An arginine- and lysine-rich surface poses an awkward chemical problem: it offers many charged partners, but each polar group drawn into an interface must be compensated for the water it loses. The target here was such a protein, a predicted nucleic-acid-binding protein from the Terrabacteria group implicated in transcription termination (possibly just one domain of it). The binder was an antibody Fv. All structures were modeled, so every effect on binding is a prediction and none was measured.

Target sequence: MKQTKPHLRTCLGCGLETEKRELVRIVRDPDGHVSVDPSGKRSGRGAYVCPKEACFESAIRKSRLGHALRAAVKEEDIERLRIEFEQVAGSDARFGSER

Starting Fv: VH: EVKLEESGGGLVQPGGSMKLSCAASGFDTGEYDIDWVRQSPEKGLEWVAEIFDDGDDIAIHYAESVKGRFTVSRDDSKSSVYLQMNSLRAEDTGIYYCSGQYSDYWGQGTLVTVSA VL: QVVLTQSPGIMSASPGEKVTITCSASSSVSSMYWFQQKPGTSPKLWIYSTSYLASGVPARFRGSGSGTSYSLTISRMEAEDAATYYCQQERGGVYTFGGGTKLEIK

Here is the predicted structure of the unmutated complex.
């Protein structure tokens, strides 16, 4: 019987289960603002995505991200989030330089 | 497969206490954020509380009608969430559901009856 | 807190009829969720984020709206659609449900 592994998370884009530090966190903070969370420690409801453009794009289809965060994620939010995501995925030492 | 099962309901007098359990199974990760929702003929569906991962910590929110009387807790070793209900009132009577994964999964409910 | 008022409270529809259920919010909200519940069963998520169908929900269902006015529409009523439908919103970490609309088949 498999025990719960509280440090693992599932990528919203592709379904990969891995250590949450291997994933980019997107958070809705207590004020309702949605942003990419480079630290992984910001207060709020989070969703996790592989540091890959394909997984981010899959996560925004059918409002999967909005559903996971229980928040409206509008078109202007998506473009801002895409830029933030690309910056974190490309520059964070945790994710390596593979591209 | 994710499953949620509530237990611990029953008959209790006003002013009494009761503890409900929500057992979660089928999670391969620590992703079992839980809402408590109750249902009565008079009020329909009513959100009671939520517990979710808040970065490196846990956040708990309560409906105003239960704040100060109800307490949510989580035991990861048992994959369970609890609702401790104190100072119960007749208006707390209802079927109590736990729901998870952003309301995608619901248990079958447990009946709480608060009656003199 | 946001009060959700559903209309009508109860209605009947014949097979093939178009059905529209409304949910009015006391102040503007960002999105609406809809749940279906049949007697003796738990609620099921039916529509999320205003307009997206939950898994397994037939394509004849549609959700729409913004601000204070939201609706659930069935393009052609089927007998299996008879159920109670609840709307739900979240603001500031607080969730509220509408009072429900009981939809019966004629």
């Amino acid at each position: 019987m498999k025990q719960t592994k509280p440090h693992l998370r599932t990528c919203l884009g592709c379904g990969l289960e891995t250590e949450k530090r291997e994933l980019v966190r997107i958070v809705r903070d207590p004020d309702g603002h949605v942003s990419v969370d480079p630290s992984g420690k910001r207060s709020g409801r989070g969703a996790y995505v592989c540091p890959k453009e394909a997984c981010f794009e899959s996560a925004i289809r059918k409002s999967r991200l909005g559903h996971a965060l229980r928040a409206a994620v509008k078109e202007e939010d998506i473009e801002r989030l895409r830029i933030e995501f690309e910056q974190v995925a490309g520059s964070d030492a945790r994710f390596g330089s593979e591209r | 497969e994710v499953k949620l099962e509530e237990s611990g309901g029953g008959l209790v007098q006003p002013g009494g206490s009761m503890k409900l359990s929500c057992a979660a199974s089928g999670f391969d990760t620590g992703e079992y954020d839980i809402d408590w929702v109750r249902q009565s003929p008079e009020k329909g569906l009513e959100w009671v509380a939520e517990i979710f991962d808040d970065g490196d910590d846990i956040a708990i929110h309560y409906a105003e009608s239960v704040k100060g009387r109800f307490t949510v807790s989580r035991d990861d070793s048992k994959s369970s969430v609890y609702l401790q209900m104190n100072s119960l009132r007749a208006e707390d009577t209802g079927i109590y559901y736990c729901s998870g994964q952003y309301s995608d999964y619901w248990g079958q409910g447990t009946l709480v009856t608060v009656s003199a | 807190q946001v009060v959700l008022t559903q209309s009508p409270g109860i209605m009947s529809a014949s097979p093939g009829e178009k059905v529209t259920i409304t949910c009015s919010a006391s102040s503007s909200v960002s999105s609406m969720y809809w749940f279906q519940q049949k007697p003796g069963t738990s609620p099921k998520l039916w529509i999320y984020s205003t307009s997206y169908l939950a898994s397994g929900v037939p394509a004849r269902f549609r959700g729409s709206g913004s601000g204070t006015s939201y609706s659930l529409t069935i393009s052609r009523m089927e007998a299996e659609d008879a159920a109670t439908y609840y709307c739900q919103q979240e603001r500031g970490g607080v969730y509220t449900f509408g009072g429900g609309t009981k939809l019966e088949i004629k």

HC and LC mark the binder's heavy and light chains, each numbered sequentially; residues without a prefix belong to the target. Each step edited the current lead, the best design up to that point.

Step 1 combined HC F27Y, at a CDR-H1 position with no steady target contact, and HC F52Q in CDR-H2, where the ring had packed on R45. The predicted consequence was roughly preserved binding, and the lead stayed. HC Y27 remained uninvolved, while HC Q52 hydrogen-bonded to R45, perhaps compensating for the lost packing.

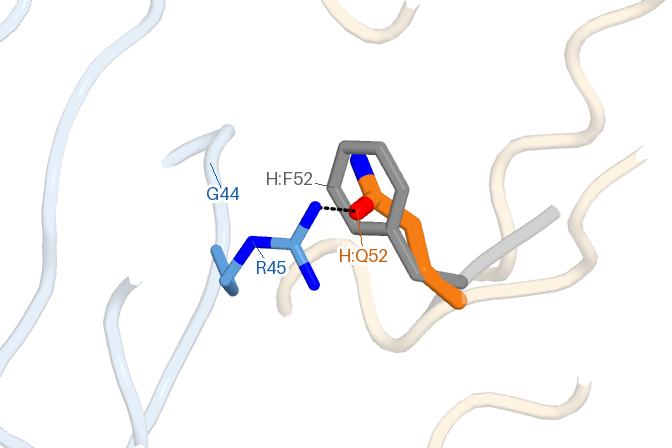
HC F52Q beside G44 and R45, with the old side chain gray, the new one orange and target residues blue, as in all close-ups. Each close-up shows one of several predicted models, with close polar atoms joined by dashes; a bond that most other predictions lack is treated as absent in the text.

Step 2 paired HC F52Y, at the same R45 contact, with LC Y52N in CDR-L2, where tyrosine had rested against K62 and S63. Between variant and lead, the predicted advantage went to the lead. HC Y52 still packed on R45, but LC N52 reached only K62, making reduced light-chain packing a plausible cause.

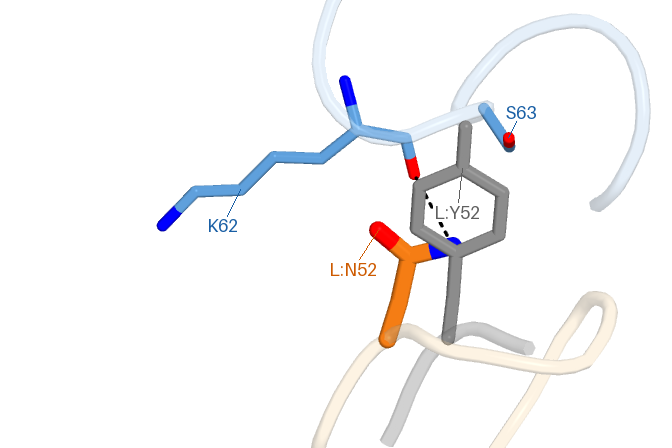
LC Y52N with K62 and S63.

Step 3 introduced HC D54L and HC Y102F. The CDR-H2 aspartate had touched S43 and hydrogen-bonded to the G44 backbone; the CDR-H3 tyrosine had lain against H67 and A68. Compared with the lead, the variant showed a large loss of predicted affinity and could not be placed reliably on the target. Leucine cannot make the aspartate's hydrogen bond, though the missing tyrosine hydroxyl may also have mattered.

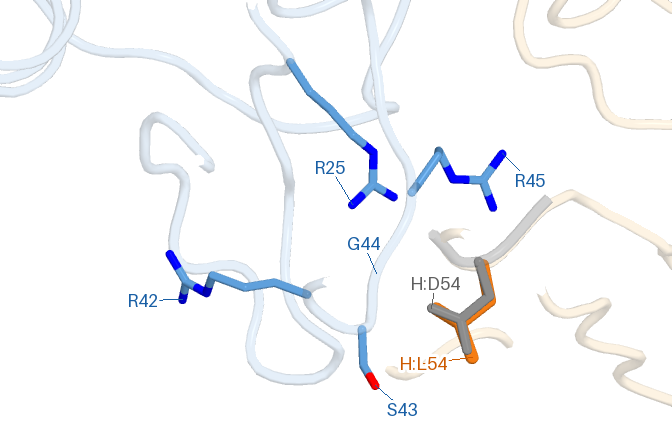
HC D54L among R25, R42, S43, G44 and R45.

Step 4 made HC D35L and LC E90L, replacing acids that had formed salt bridges with R70 and R28, respectively. Against the lead, the pair likely lost on binding by a wide margin. No dependable pose emerged. Leucines probably left the arginines without charge partners, though neither edit was tested alone.

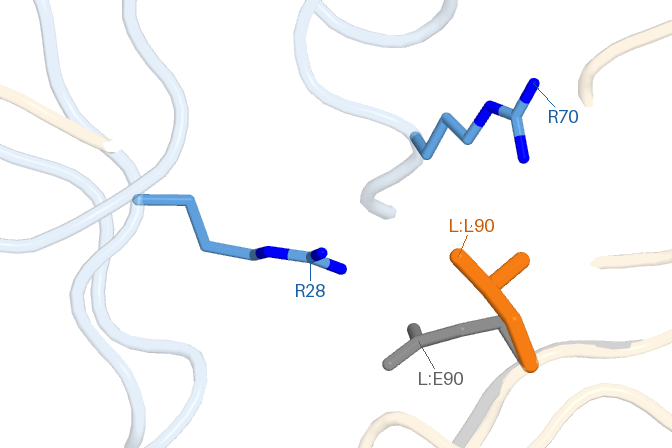
LC E90L with R28 and R70, the variant overlaid on the earlier design's pose.

Step 5 brought in HC Y32F, which had no lasting target contact, and HC G55R, where glycine had grazed K20, R25 and the loop around K41. The computed effect was unfavorable for binding. HC R55 packed along K41 to S43 and hydrogen-bonded to the K41 backbone, but HC D56 lost its packing on K41. A bulky cation may have suited this basic patch poorly.

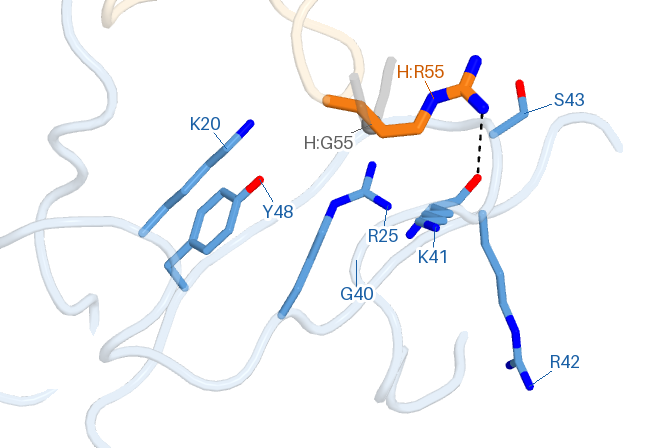
HC G55R amid the target's K20, R25, G40 to S43 and Y48.

Step 6 was LC Y95F alone, in CDR-L3, where tyrosine had packed on R70 and hydrogen-bonded to R45 and R70. The predicted consequence was strengthened binding, and the variant became the lead. LC F95 kept the packing and gave up the hydrogen bonds. The hydroxyl may have cost more to desolvate than its bonds repaid.

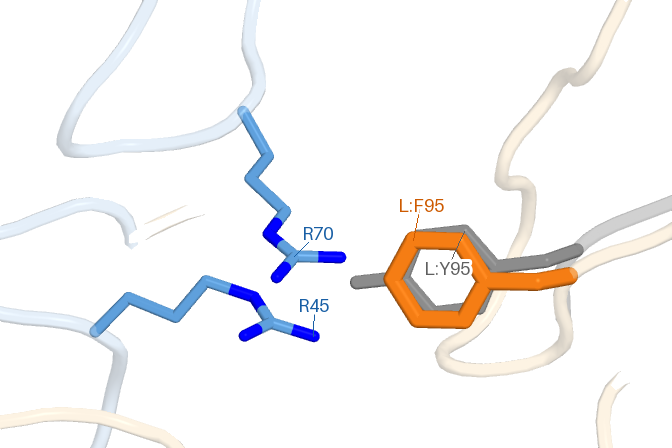
LC Y95F with R45 and R70.

Step 7 joined HC G30D and HC D53N. The glycine's backbone had hydrogen-bonded to R9, and the aspartate had formed a salt bridge with it. In modeled binding, the advantage went to the variant, and both edits were carried forward. HC D30 kept the backbone bond, took over the salt bridge and engaged H7, while HC N53 only brushed the target. HC G55 gained a backbone bond to G44. Either edit could have supplied the benefit.

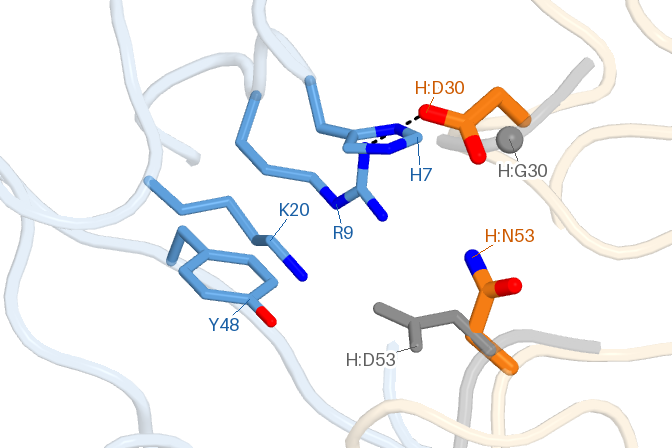
HC G30D and HC D53N with the target's H7, R9, K20 and Y48.

Step 8 tried HC D28Y, replacing an acid close to the like-charged E17, with LC Y52K at the K62 and S63 contact. Relative to the lead, predicted affinity fell sharply. HC Y28 packed on K5 and L8, LC K52 touched only S63, and the HC D30 salt bridge disappeared. Losing the light-chain ring and placing a cation near K62 may have outweighed any relief at E17.

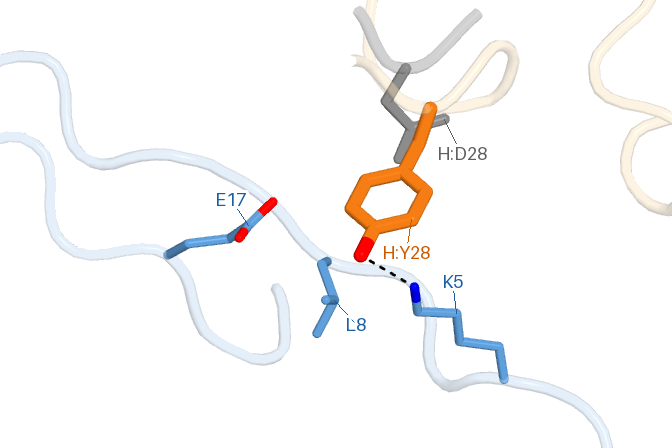
HC D28Y with K5, L8 and E17.

Step 9 combined HC D33G and the framework edit LC Y48L. The aspartate had paired with R70; the tyrosine had packed on H67 and hydrogen-bonded to the K62 backbone. The variant likely tied on binding, and the lead was kept. HC G33 made no steady contact, while LC L48 retained the H67 packing. Both lost polar contacts appeared dispensable.

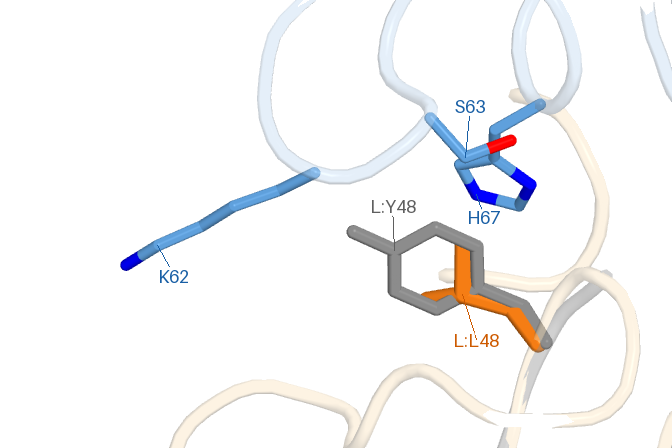
LC Y48L with K62, S63 and H67.

Step 10 reversed a CDR-H1 charge with HC E31K. The glutamate had packed on R9 and hydrogen-bonded to the side chain and backbone of T10, close to E17. The predicted effect on binding was unfavorable. HC K31 gained a salt bridge with E17 but lost the bond to the T10 backbone, and HC D30 lost its polar contacts. That backbone bond may have been worth more than the new ion pair.

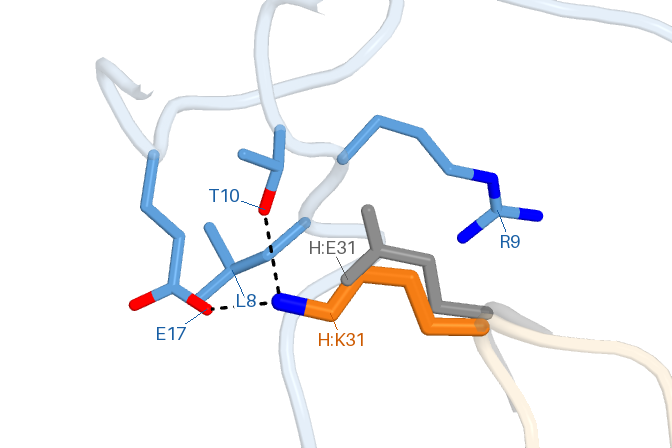
HC E31K with L8, R9, T10 and E17.

Step 11 was HC D30N, neutralizing the acid that had engaged H7 and R9. The computed consequence was essentially preserved binding, with no change of lead. HC N30 merely skimmed P6 and R9. The aspartate's contacts therefore seemed nonessential, and were unlikely to explain step 7 by themselves.

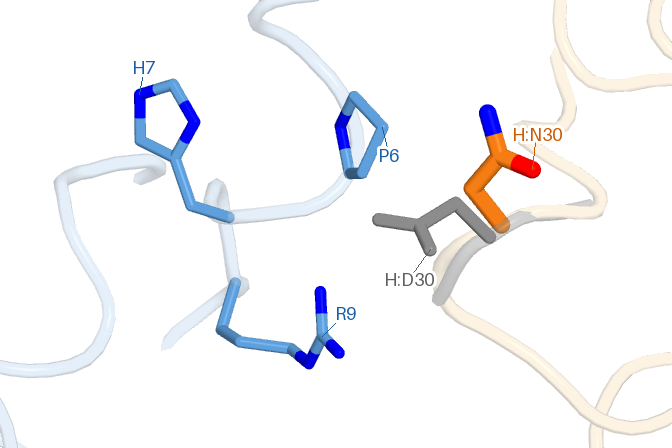
HC D30N with P6, H7 and R9.

Step 12 shortened two side chains through HC E31D and HC D54S. The former had gripped R9 and T10, the latter S43 and G44. The predicted advantage lay with the lead. HC D31 still bonded to the T10 side chain but missed its backbone, as lysine had, suggesting that glutamate's reach mattered as well as its charge. HC S54 kept only the G44 bond and could share the blame.

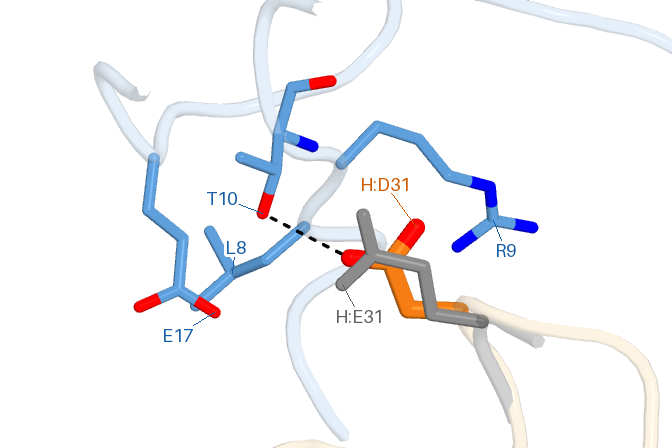
HC E31D with L8, R9, T10 and E17.

Step 13 paired HC F52R, at the R45 packing site, with LC S31V, a CDR-L1 position lacking steady contact. The variant showed a gain in predicted affinity and became the lead. HC R52 packed on R45 despite their like charges, and LC V31 reached A72. R70 exchanged its heavy-chain salt bridges for packing on LC Y33 and a hydrogen bond to LC Q88. The nonpolar contact or this rearrangement may have helped, but the edits were never separated.

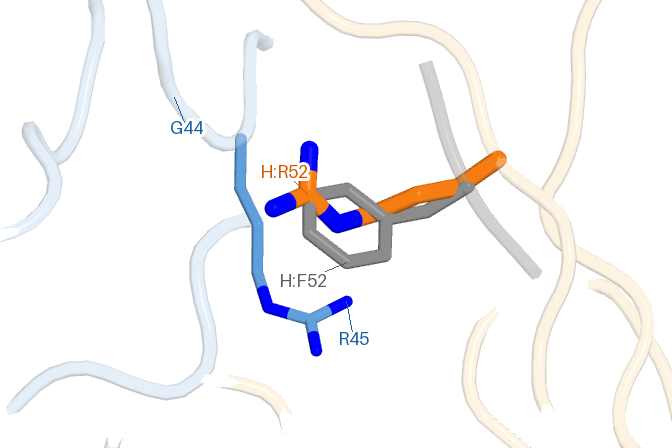
HC F52R with G44 and R45.

Step 14 made LC S49D, where serine had lightly touched S63, G66 and H67, and LC F95L, where the ring had packed on R70. Against the current lead, the pair likely lost on binding. LC D49 hydrogen-bonded to S63 and LC L95 still touched R70, but R70 lost its bonds to HC S103 and LC Q88. A flat ring may have positioned the arginine better than leucine did.

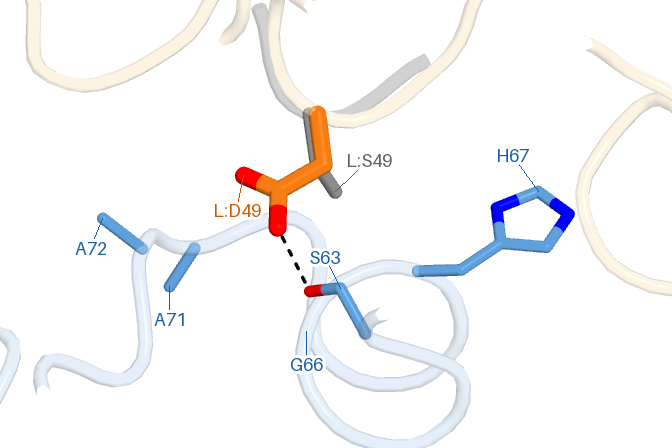
LC S49D with S63, G66, H67, A71 and A72.

Step 15 combined HC S103R and LC Y33F. The serine had hydrogen-bonded to R70; the tyrosine had bonded to the side chain and backbone of H67 and packed on H67 and R70. The modeled effect was strongly unfavorable for binding. HC R103 put a positive charge beside R70, LC F33 retained only its R70 packing, and HC D104 lost its bond to H67. Both repulsion and the loss of H67 contacts could have contributed.

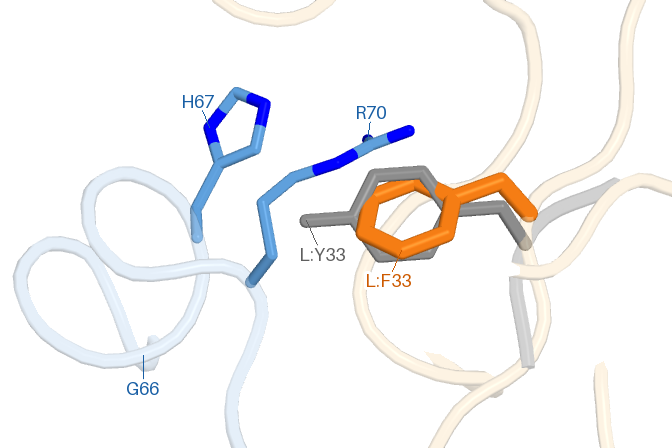
LC Y33F with G66, H67 and R70.

The best design overall came from step 13 and carried HC G30D, HC F52R, HC D53N, LC S31V and LC Y95F. It had a confidently modeled interface and was predicted to bind far better than the starting Fv.

Final Fv: VH: EVKLEESGGGLVQPGGSMKLSCAASGFDTDEYDIDWVRQSPEKGLEWVAEIRNDGDDIAIHYAESVKGRFTVSRDDSKSSVYLQMNSLRAEDTGIYYCSGQYSDYWGQGTLVTVSA VL: QVVLTQSPGIMSASPGEKVTITCSASSSVSVMYWFQQKPGTSPKLWIYSTSYLASGVPARFRGSGSGTSYSLTISRMEAEDAATYYCQQERGGVFTFGGGTKLEIK

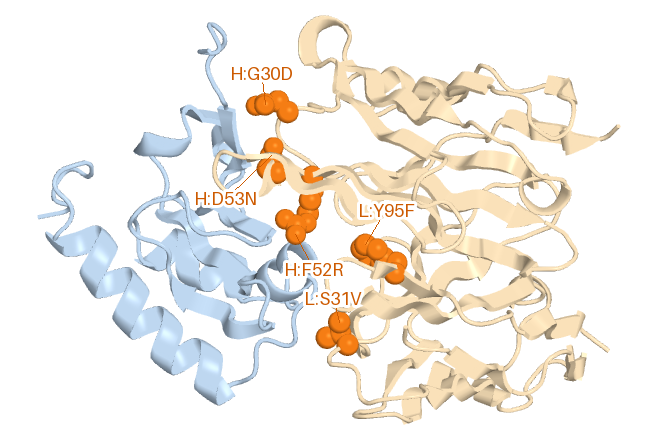
The final complex, with the target pale blue, the binder pale orange and side chains differing from the start as orange spheres.

The predictions favored well-placed acids on this basic surface: HC E31 reaching T10, HC D54 at S43 and G44, and LC E90 at R28 and R45. HC E50 and HC D56, never edited, paired with R45 and K20. Around H67 and R70, the favored arrangement was a hydroxyl-free ring at LC F95, a hydrogen-bonding ring at LC Y33 and a small polar HC S103. Tyrosines at HC 102 and LC 52 added packing, as did the small nonpolar LC V31. Only the preferences at HC 31 and LC 95 had support from single edits.

The predictions argued against leucines in place of interface acids, and against cations at HC 31, HC 55, HC 103 or LC 52, although arginine was accommodated at HC 52. Extra hydrogen bonds and salt bridges were no reliable guide to predicted affinity; their placement appeared to matter more.